Q: A phenylalanine sits among isoleucines and charged side chains on the helical face of this target, a histidine kinase sequence from the DPANN group. The target is: MADAYKVGDIMVRDVLTVEPHTKLLDCAKKMAEKKVGCLVIVIDDQVKGMLTEQDLARKVVAQEIDAASTPVSEIMSVSITTIEPERDIRDAIQLMGANEIKHLPVLVEGKLAGIITFKDIIKIEPALIELLSFKSAN

The starting minibinder is: QEYLSESQIELFQEIYYLAMRLIRKEYIEAVEEGDERAEELLEFAREINRAYRKAKENPTPENFKAFLDAALYFLDQ

Structure prediction before any mutation:
């Protein structure tokens, strides 16, 4: 039995990354251009932090921080929960719930390999239900 | 209609609980800030709960898809 999806089957491999000295304004522009809600801060593919659009609204704009002169390292979240690609997607969901987060960087041997999100998990399941449930399941 | 595996049914339950937990967190924050989004979050919770209960009572692919779509709509806001 054991038909579980692995994190690596669902993760997005093309992750928006920046280095810690990147200015918040440039981070915002990159997120807007790529139409993504978060980015990962890295040095040599090692995750140093994360920044979300919500962080930009609450920690930067609402606090009147100068985004043009402030590096992302001053605002980014540094206590990052991560996961390996070999783990079951239910492990990812449980980690997201325990930490009340929607995004998990995926690491291979300590280096960033992708990102898995609650949204991506939800989007794949309807296709799986149709495939497995009542067409040619046998 | 029990062609879905127990692990798939458990996965949908886990998705429901995570969605409701995230809504609850945002709702508490919105109430503390006096943000009108608090009422919108209650509506998301009601719609997700109704769709999930319908899918549990009548477990068809269409009903589970409707539940997942309600959760996605919340996440896109």
């Amino acid at each position: 039995m054991a038909d579980a999806y692995k994190v690596g089957d669902i993760m997005v491999r093309d992750v928006l990354t920046v280095e810690p000295h990147t200015k918040l304004l440039d981070c915002a522009k990159k997120m807007a251009e790529k139409k993504v809600g978060c980015l990962v801060i890295v040095i040599d593919d090692q995750v140093k932090g994360m920044l979300t659009e919500q962080d930009l609204a609450r920690k930067v704009v609402a606090q009147e921080i100068d985004a043009a002169s402030t590096p992302v390292s001053e605002i980014m979240s540094v206590s990052i929960t991560t996961i390996e690609p070999e783990r079951d997607i239910r492990d990812a969901i449980q980690l997201m719930g325990a930490n009340e987060i929607k995004h998990l960087p995926v690491l291979v041997e300590g280096k960033l390999a992708g990102i898995i999100t609650f949204k991506d998990i939800i989007k794949i399941e309807p296709a799986l239900i149709e495939l497995l449930s009542f067409k040619s399941a046998n | 209609q029990e062609y879905l595996s127990e692990s798939q049914i458990e996965l949908f339950q886990e998705i429901y609980y995570l969605a409701m937990r995230l809504i609850r967190k945002e709702y508490i924050e919105a109430v503390e800030e006096g943000d009108e989004r608090a009422e919108e979050l209650l509506e998301f919770a009601r719609e997700i709960n109704r769709a999930y209960r319908k899918a549990k009572e009548n477990p068809t692919p269409e009903n589970f898809k409707a539940f997942l779509d309600a959760a996605l709509y919340f996440l896109d806001q």

How do they meet?

A: The binder's first and third helices lie against the target's Phe118 and Ile122. The binder has 77 residues, so higher numbers belong to the target, and lower-numbered target residues are flagged. All structures and binding effects here are inferred by computation, not observed.

Q: What does F12T+E26Q+A71L+L72Q do? Phe12 rests on Ile129 and Leu72 on Ile122 and Lys123, while Glu26 grazes Lys102 and Ala71 grazes Ile122.

A: It is predicted to weaken binding sharply, leaving no reliable pose. Making two hydrophobic contact residues polar may be the cost. The start remains the baseline.

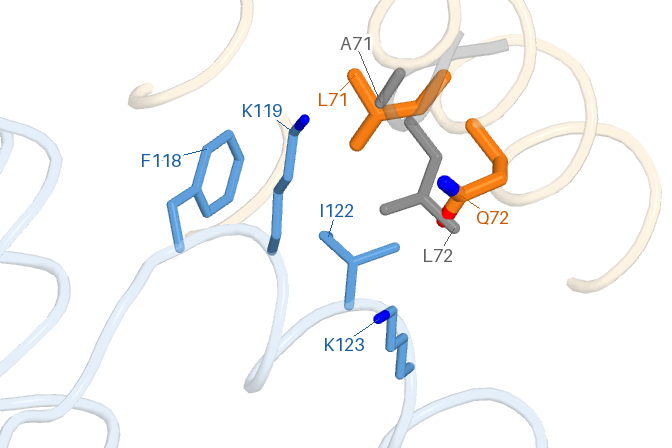
L72Q and A71L near the target's Phe118, Ile122 and Lys123, with old side chains gray, new ones orange and target residues blue. Throughout, dashed lines are the polar contacts of just the one model drawn; a bond that most other predictions lack is treated as absent in the text.

Q: And E14N+L18I+E26W+P61M? Leu18 lies against Ile93, Met96 and Phe118, and Pro61 against Ile129. Glu14 brushes Ile93 and Gln94, and Glu26 brushes Lys102.

A: This candidate is far less likely to bind, by the model, and is dropped. Without a dependable pose, the contacts cannot say which edit is responsible.

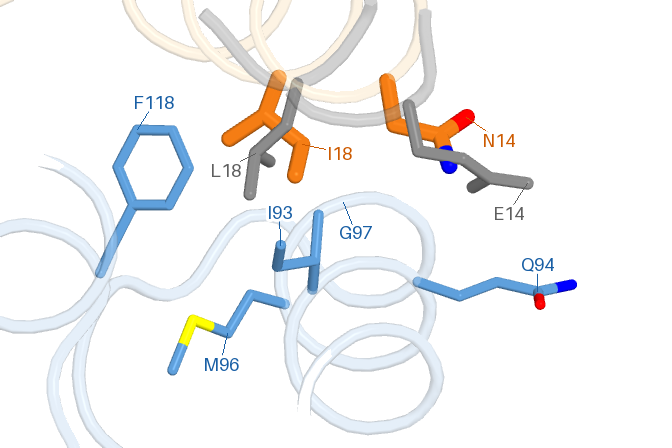
L18I and E14N beside the target's Ile93, Gln94, Met96 and Phe118.

Q: What about F12Y+L18A+E29D+D76N? Phe12 touches Ile129, and Leu18 touches Ile93, Met96 and Phe118. Glu29 forms a salt bridge with the target's Arg58, and Asp76 with Lys119.

A: Predicted binding is about the same, so the baseline stays. Tyr12 hydrogen-bonds to Glu125, Ala18 retains only Phe118, Asp29 keeps its salt bridge, and Asn76 hydrogen-bonds to Lys119. Gains and losses may cancel.

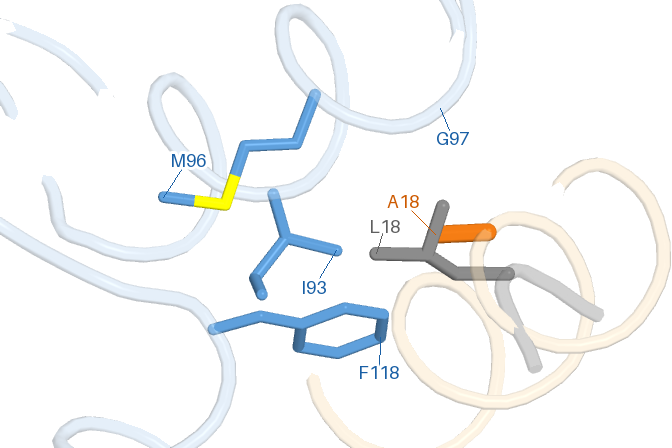
L18A with the target's Ile93, Met96 and Phe118.

Q: How does Y3L+L22F+K25Q fare? Tyr3, in a loop, has no lasting contact. Leu22 meets Glu100, Lys102 and Phe118, and Lys25 leans on Glu100.

A: The modelled interface deteriorates, and the edits are discarded. Leu3 stays free, Phe22 adds Ile101, and Gln25 still touches Glu100, but the binder's Arg21 stops packing there. The ring may crowd its neighbours, or the lost positive charge may matter beside the glutamate.

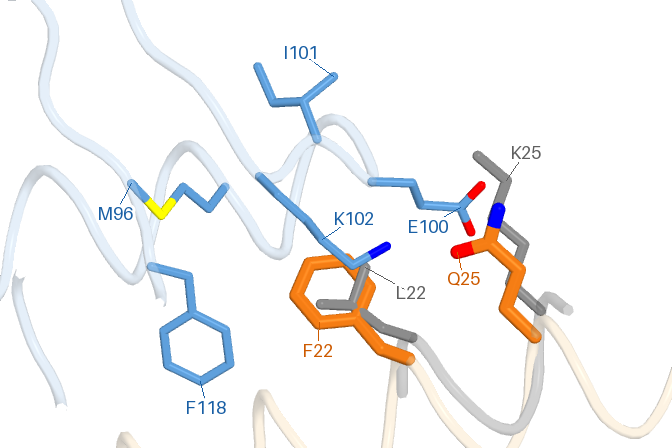
L22F and K25Q near the target's Glu100, Ile101, Lys102 and Phe118.

Q: What of E29N+F64Y+A71I? Glu29 pairs with the target's Arg58. In the third helix, Phe64 just reaches Ile129 and Ala71 just reaches Ile122.

A: These edits are predicted to strengthen binding and become the baseline. Ile71 packs against both Phe118 and Ile122, Tyr64 remains marginal, and Asn29 gives up the salt bridge. Isoleucine plausibly fills hydrophobic space that alanine leaves empty, though its effect is not isolated.

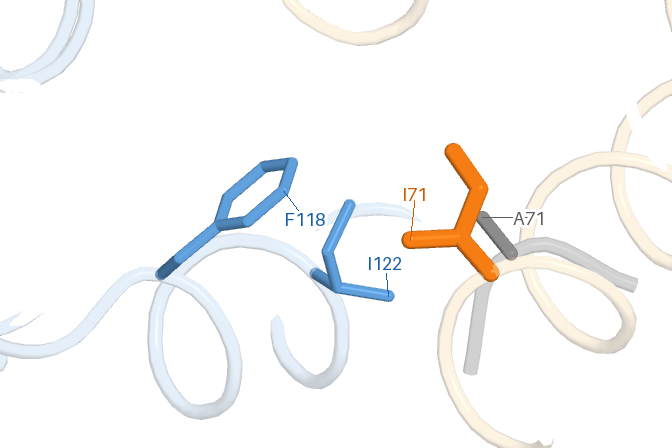
A71I facing the target's Phe118 and Ile122.

Q: And Q8Y+E26D? In the first helix, Gln8 skims Leu128 and Leu132, and Glu26 now has a salt bridge with Lys102.

A: The modelled interface improves, and both edits carry forward. Tyr8 settles on Leu131, while the shorter Asp26 leaves Lys102 and grazes the target's Gln54. An aromatic ring covering a leucine may outweigh the lost charge pair.

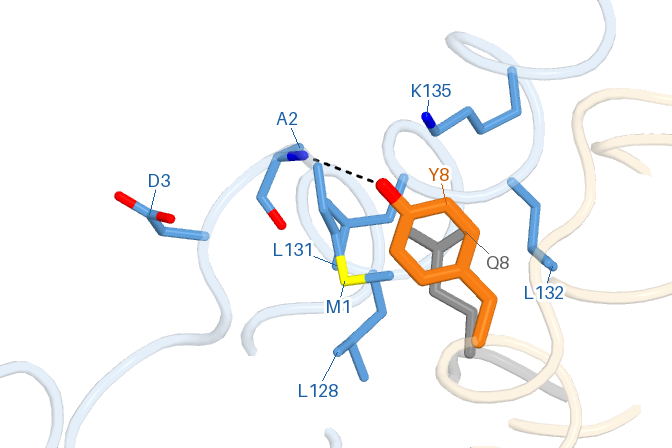
Q8Y near the target's Leu128, Leu131 and Leu132.

Q: What happens with Q1M+Y3S+E14D+L18V? Gln1 is free, Tyr3 brushes Lys135, and Glu14 brushes Ile93 and Gln94. Leu18 sits on Ile93, Met96 and Phe118.

A: Predicted binding is essentially unchanged, and the baseline holds. Met1 and Ser3 make no stable contact, Asp14 hydrogen-bonds to Gln94, and Val18 keeps leucine's partners and adds Gly97. This patch seems to accept a smaller nonpolar side chain.

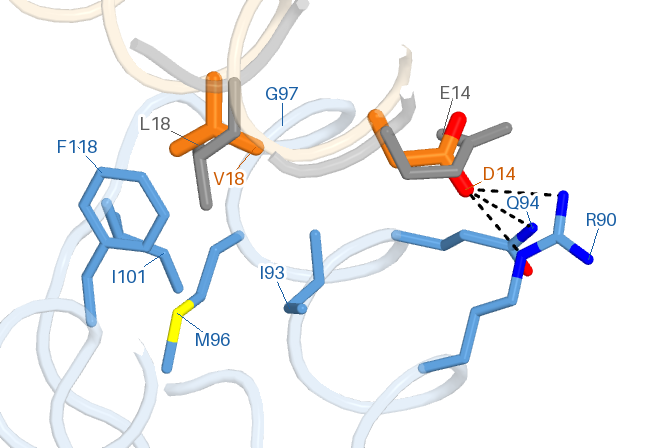
L18V and E14D by the target's Ile93, Gln94, Met96, Gly97 and Phe118.

Q: How about Y3D+Y8N+D69N+L75D? Tyr3 grazes Lys135, Tyr8 covers Leu131, Asp69 sits near the like-charged Glu125, and Leu75 packs against Phe118 and Lys119.

A: The set is predicted to diminish binding greatly and is dropped. Asp3 is free, Asn8 hydrogen-bonds to the backbone of Leu131, and Asn69 skims Glu125. Asp75 gains a salt bridge with Lys102 but loses Phe118. The new polar bonds probably cannot repay the lost hydrophobic cover.

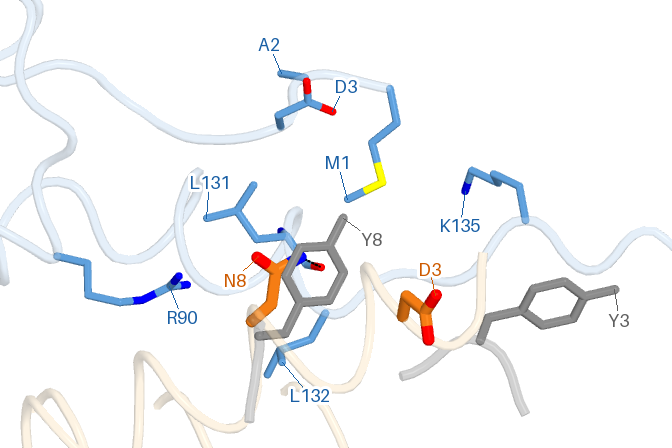
Y8N and Y3D near the target's Leu131, Leu132 and Lys135.

Q: What does A19L+L72Q do? Ala19 lies against Phe118, and Leu72 against Ile122 and Lys123.

A: By the model, binding becomes much less likely, with no trustworthy pose, so the baseline stands. Leucine may not fit so close to Phe118, and glutamine is a poor partner for Ile122. Both candidates with L72Q fare badly, though neither tests it alone.

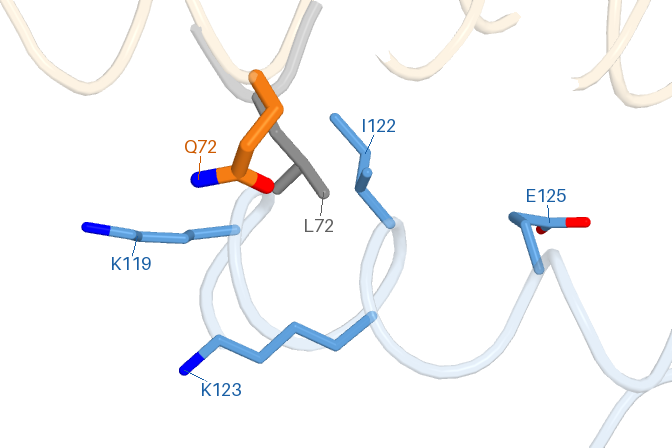
L72Q beside the target's Lys119, Ile122 and Lys123.

Q: And Y3D+L18W+A19V+K65N? Tyr3 brushes Lys135, Leu18 meets Ile93, Met96 and Phe118, and Ala19 meets Phe118. Lys65 pairs with Glu125 and touches Ile129.

A: The modelled interface deteriorates severely, no clear pose emerges, and nothing is kept. Enlarging two neighbours that face Phe118 may overfill the space, consistent with the earlier result for leucine at position 19.

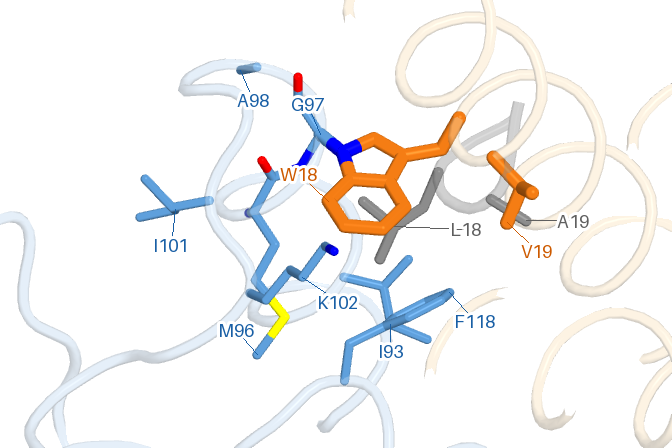
L18W and A19V around the target's Ile93, Met96 and Phe118.

Q: What about F12V+E14R+L18D+L22V? Phe12 now lies on Leu128 and Leu132, and Glu14 grazes Ile93 and Gln94. Leu18 covers Ile93, Met96 and Phe118, while Leu22 spans Glu100, Ile101, Lys102 and Phe118.

A: A large weakening of binding is predicted, without a credible pose, and the baseline is retained. Asp18 would put a charge on a hydrophobic patch, and both valines would offer less surface for packing.

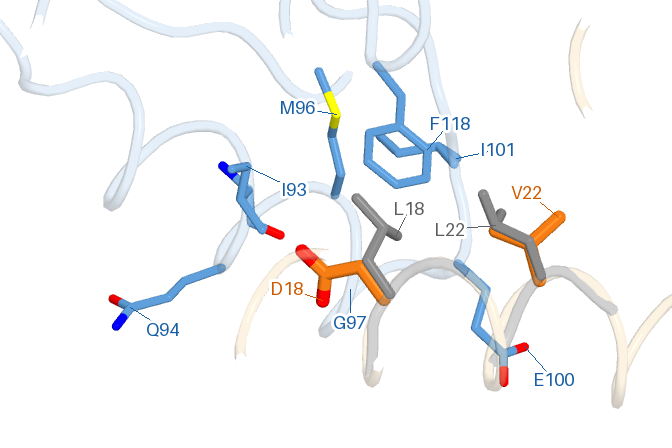
L18D and L22V, overlaid on the earlier design's pose, near the target's Ile93, Met96, Ile101 and Phe118.

Q: How does E10M+L75F fare? Glu10 only just touches Arg90, and Leu75 rests on Phe118 and Lys119.

A: The pair is predicted to diminish binding steeply and is set aside. No convincing pose remains. Phenylalanine may be too bulky here, which with the aspartate result suggests position 75 needs both leucine's size and its nonpolar character. Losing the acid near Arg90 could also contribute.

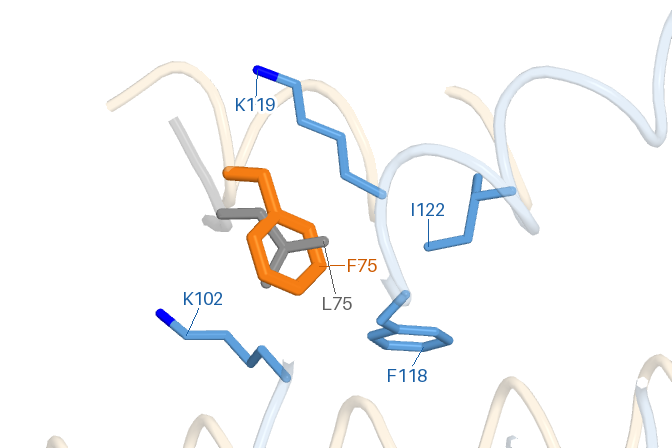
L75F near the target's Lys102, Phe118, Lys119 and Ile122.

Q: What of S7A+P61E+A66I? Ser7 skims the target's Met1 and Arg90, Pro61 packs against Ile129, and Ala66 has no regular partner.

A: This candidate is less likely to bind, by the model, so the baseline stays. Ala7 and Ile66 make no steady contact, while Glu61 lands near Glu130. Swapping a nonpolar contact for repulsion between acids is the likeliest cause.

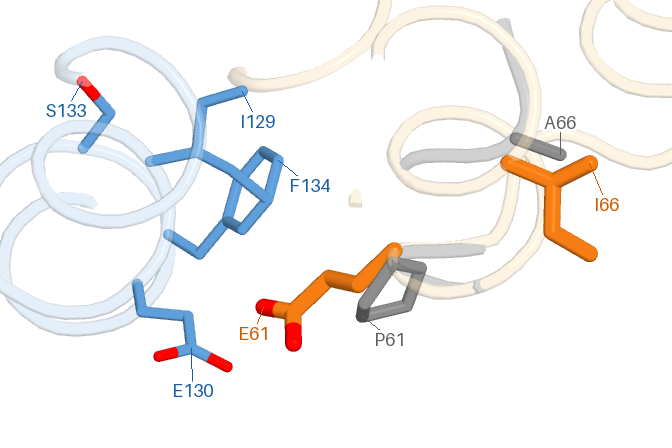
P61E and A66I with the target's Ile129 and Glu130.

Q: And I15L+R21Y+D69A? Ile15 sits among Ile93, Phe118 and Ile122. Arg21 hydrogen-bonds to the backbone of Gly97 and forms a salt bridge with Glu100, and Asp69 is close to Glu125.

A: Binding is predicted to weaken drastically, and the edits are dropped. With no reliable pose, the cause is open. Leucine's different branching may fit the central patch poorly, or tyrosine may be awkward at position 21.

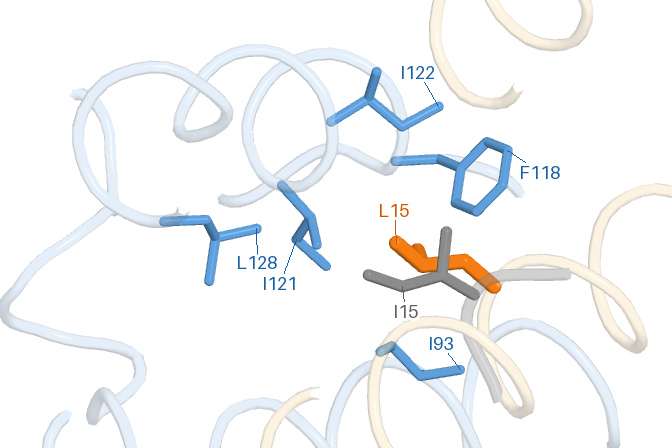
I15L among the target's Ile93, Phe118 and Ile122.

Q: What does F12Y+R21A+K65G+D69L do? Phe12 touches Leu128 and Leu132, and Arg21 engages Gly97 and Glu100. Lys65 pairs with Glu125 and touches Ile129, while Asp69 faces the like charge of Glu125.

A: The combination is predicted to boost binding and becomes the baseline. The pose shifts. Tyr12 hydrogen-bonds to Glu125 and packs against Ala127, Leu69 meets Leu128, Gly65 makes only glancing contacts, and Ala21 makes no steady ones. The binder's Tyr8 moves to Pro126, and its Asp26 pairs with the target's Arg58.

Replacing a repelled acid with a leucine that packs may help. Since F12Y also appears in a neutral candidate, any benefit from it may depend on the accompanying edits.

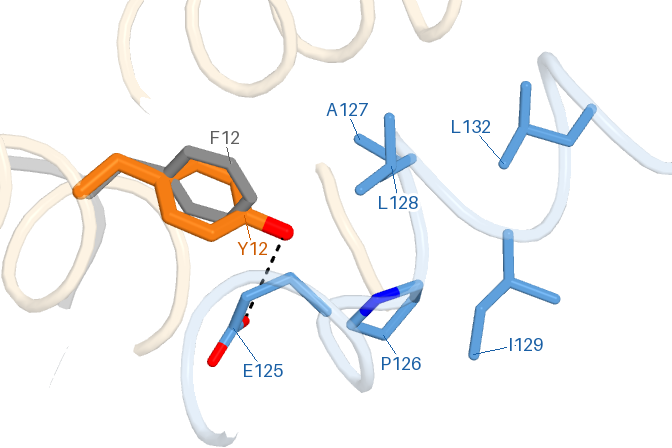
F12Y near the target's Glu125, Ala127, Leu128 and Leu132.

Q: How about Y3L+E10W+L11V+L68F? Tyr3 now rests on Pro126 and hydrogen-bonds to Glu130. Glu10 has a salt bridge with Arg90, which Leu11 also touches, and Leu68 meets Ile122, Glu125 and Leu128.

A: The modelled interface deteriorates, so the baseline is kept. Leu3 loses the hydrogen bond and Trp10 the salt bridge, while Val11 stays on Arg90. Phe68 adds Ala127, but the binder's Tyr8 and Tyr12 lose their packing. The larger ring may displace them, and the lost polar bonds probably count too.

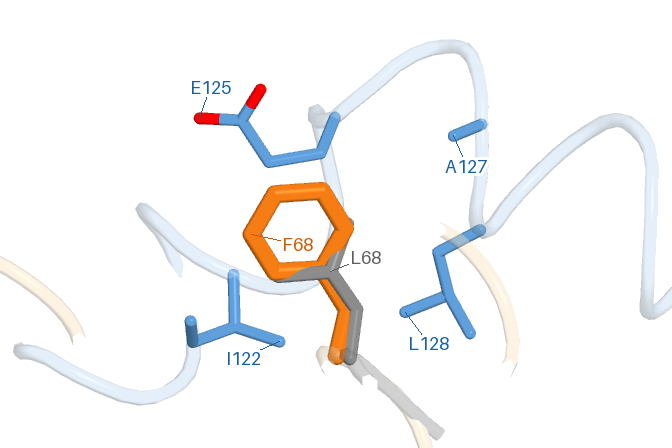
L68F against the target's Ile122, Glu125, Ala127 and Leu128.

Q: Which design is best overall?

A: The one accumulating E29N+F64Y+A71I, Q8Y+E26D and F12Y+R21A+K65G+D69L. It is far more likely to bind than the start, by the model, and its interface is confidently predicted. Its sequence is: QEYLSESYIELYQEIYYLAMALIRKDYINAVEEGDERAEELLEFAREINRAYRKAKENPTPENYGAFLLAILYFLDQ

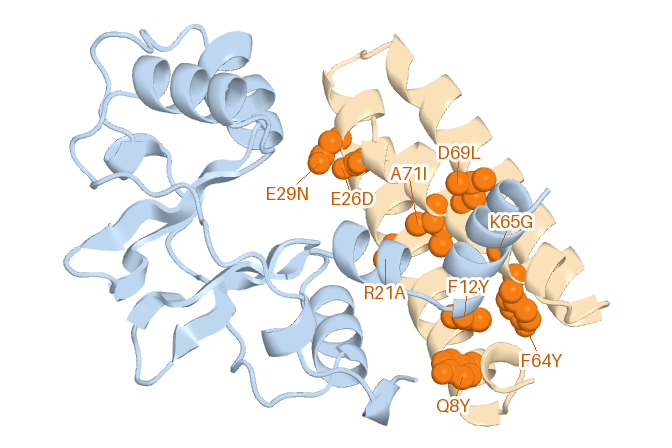
The final complex, with the target pale blue, the binder pale orange and side chains that differ from the start as orange spheres.

Q: What does this target want from a binder?

A: The predictions favor close-fitting nonpolar side chains over the target's Phe118 and Ile122, supplied by the binder's Ile15, Leu18, Ala19, Leu22, Leu68, Ile71, Leu72 and Leu75. Position 18 appears to tolerate smaller nonpolar residues, while position 19 seems best left small.

Along the target's Glu125 to Glu130, they favor binder tyrosines at 3, 8 and 12, for packing and hydrogen bonds, and leucine at 69. At the rim, the binder's Glu10 pairs with Arg90, its Asp76 with Lys119, and its Asp26 and Glu33 with the target's Arg58. Individual salt bridges look expendable, since several disappear in improved candidates.

The predictions disfavor polar or charged replacements in the hydrophobic centre, aromatic bulk at binder positions 18, 22, 68 and 75, and acids facing Glu125 or Glu130. Because the edits come in groups, each preference remains an inference.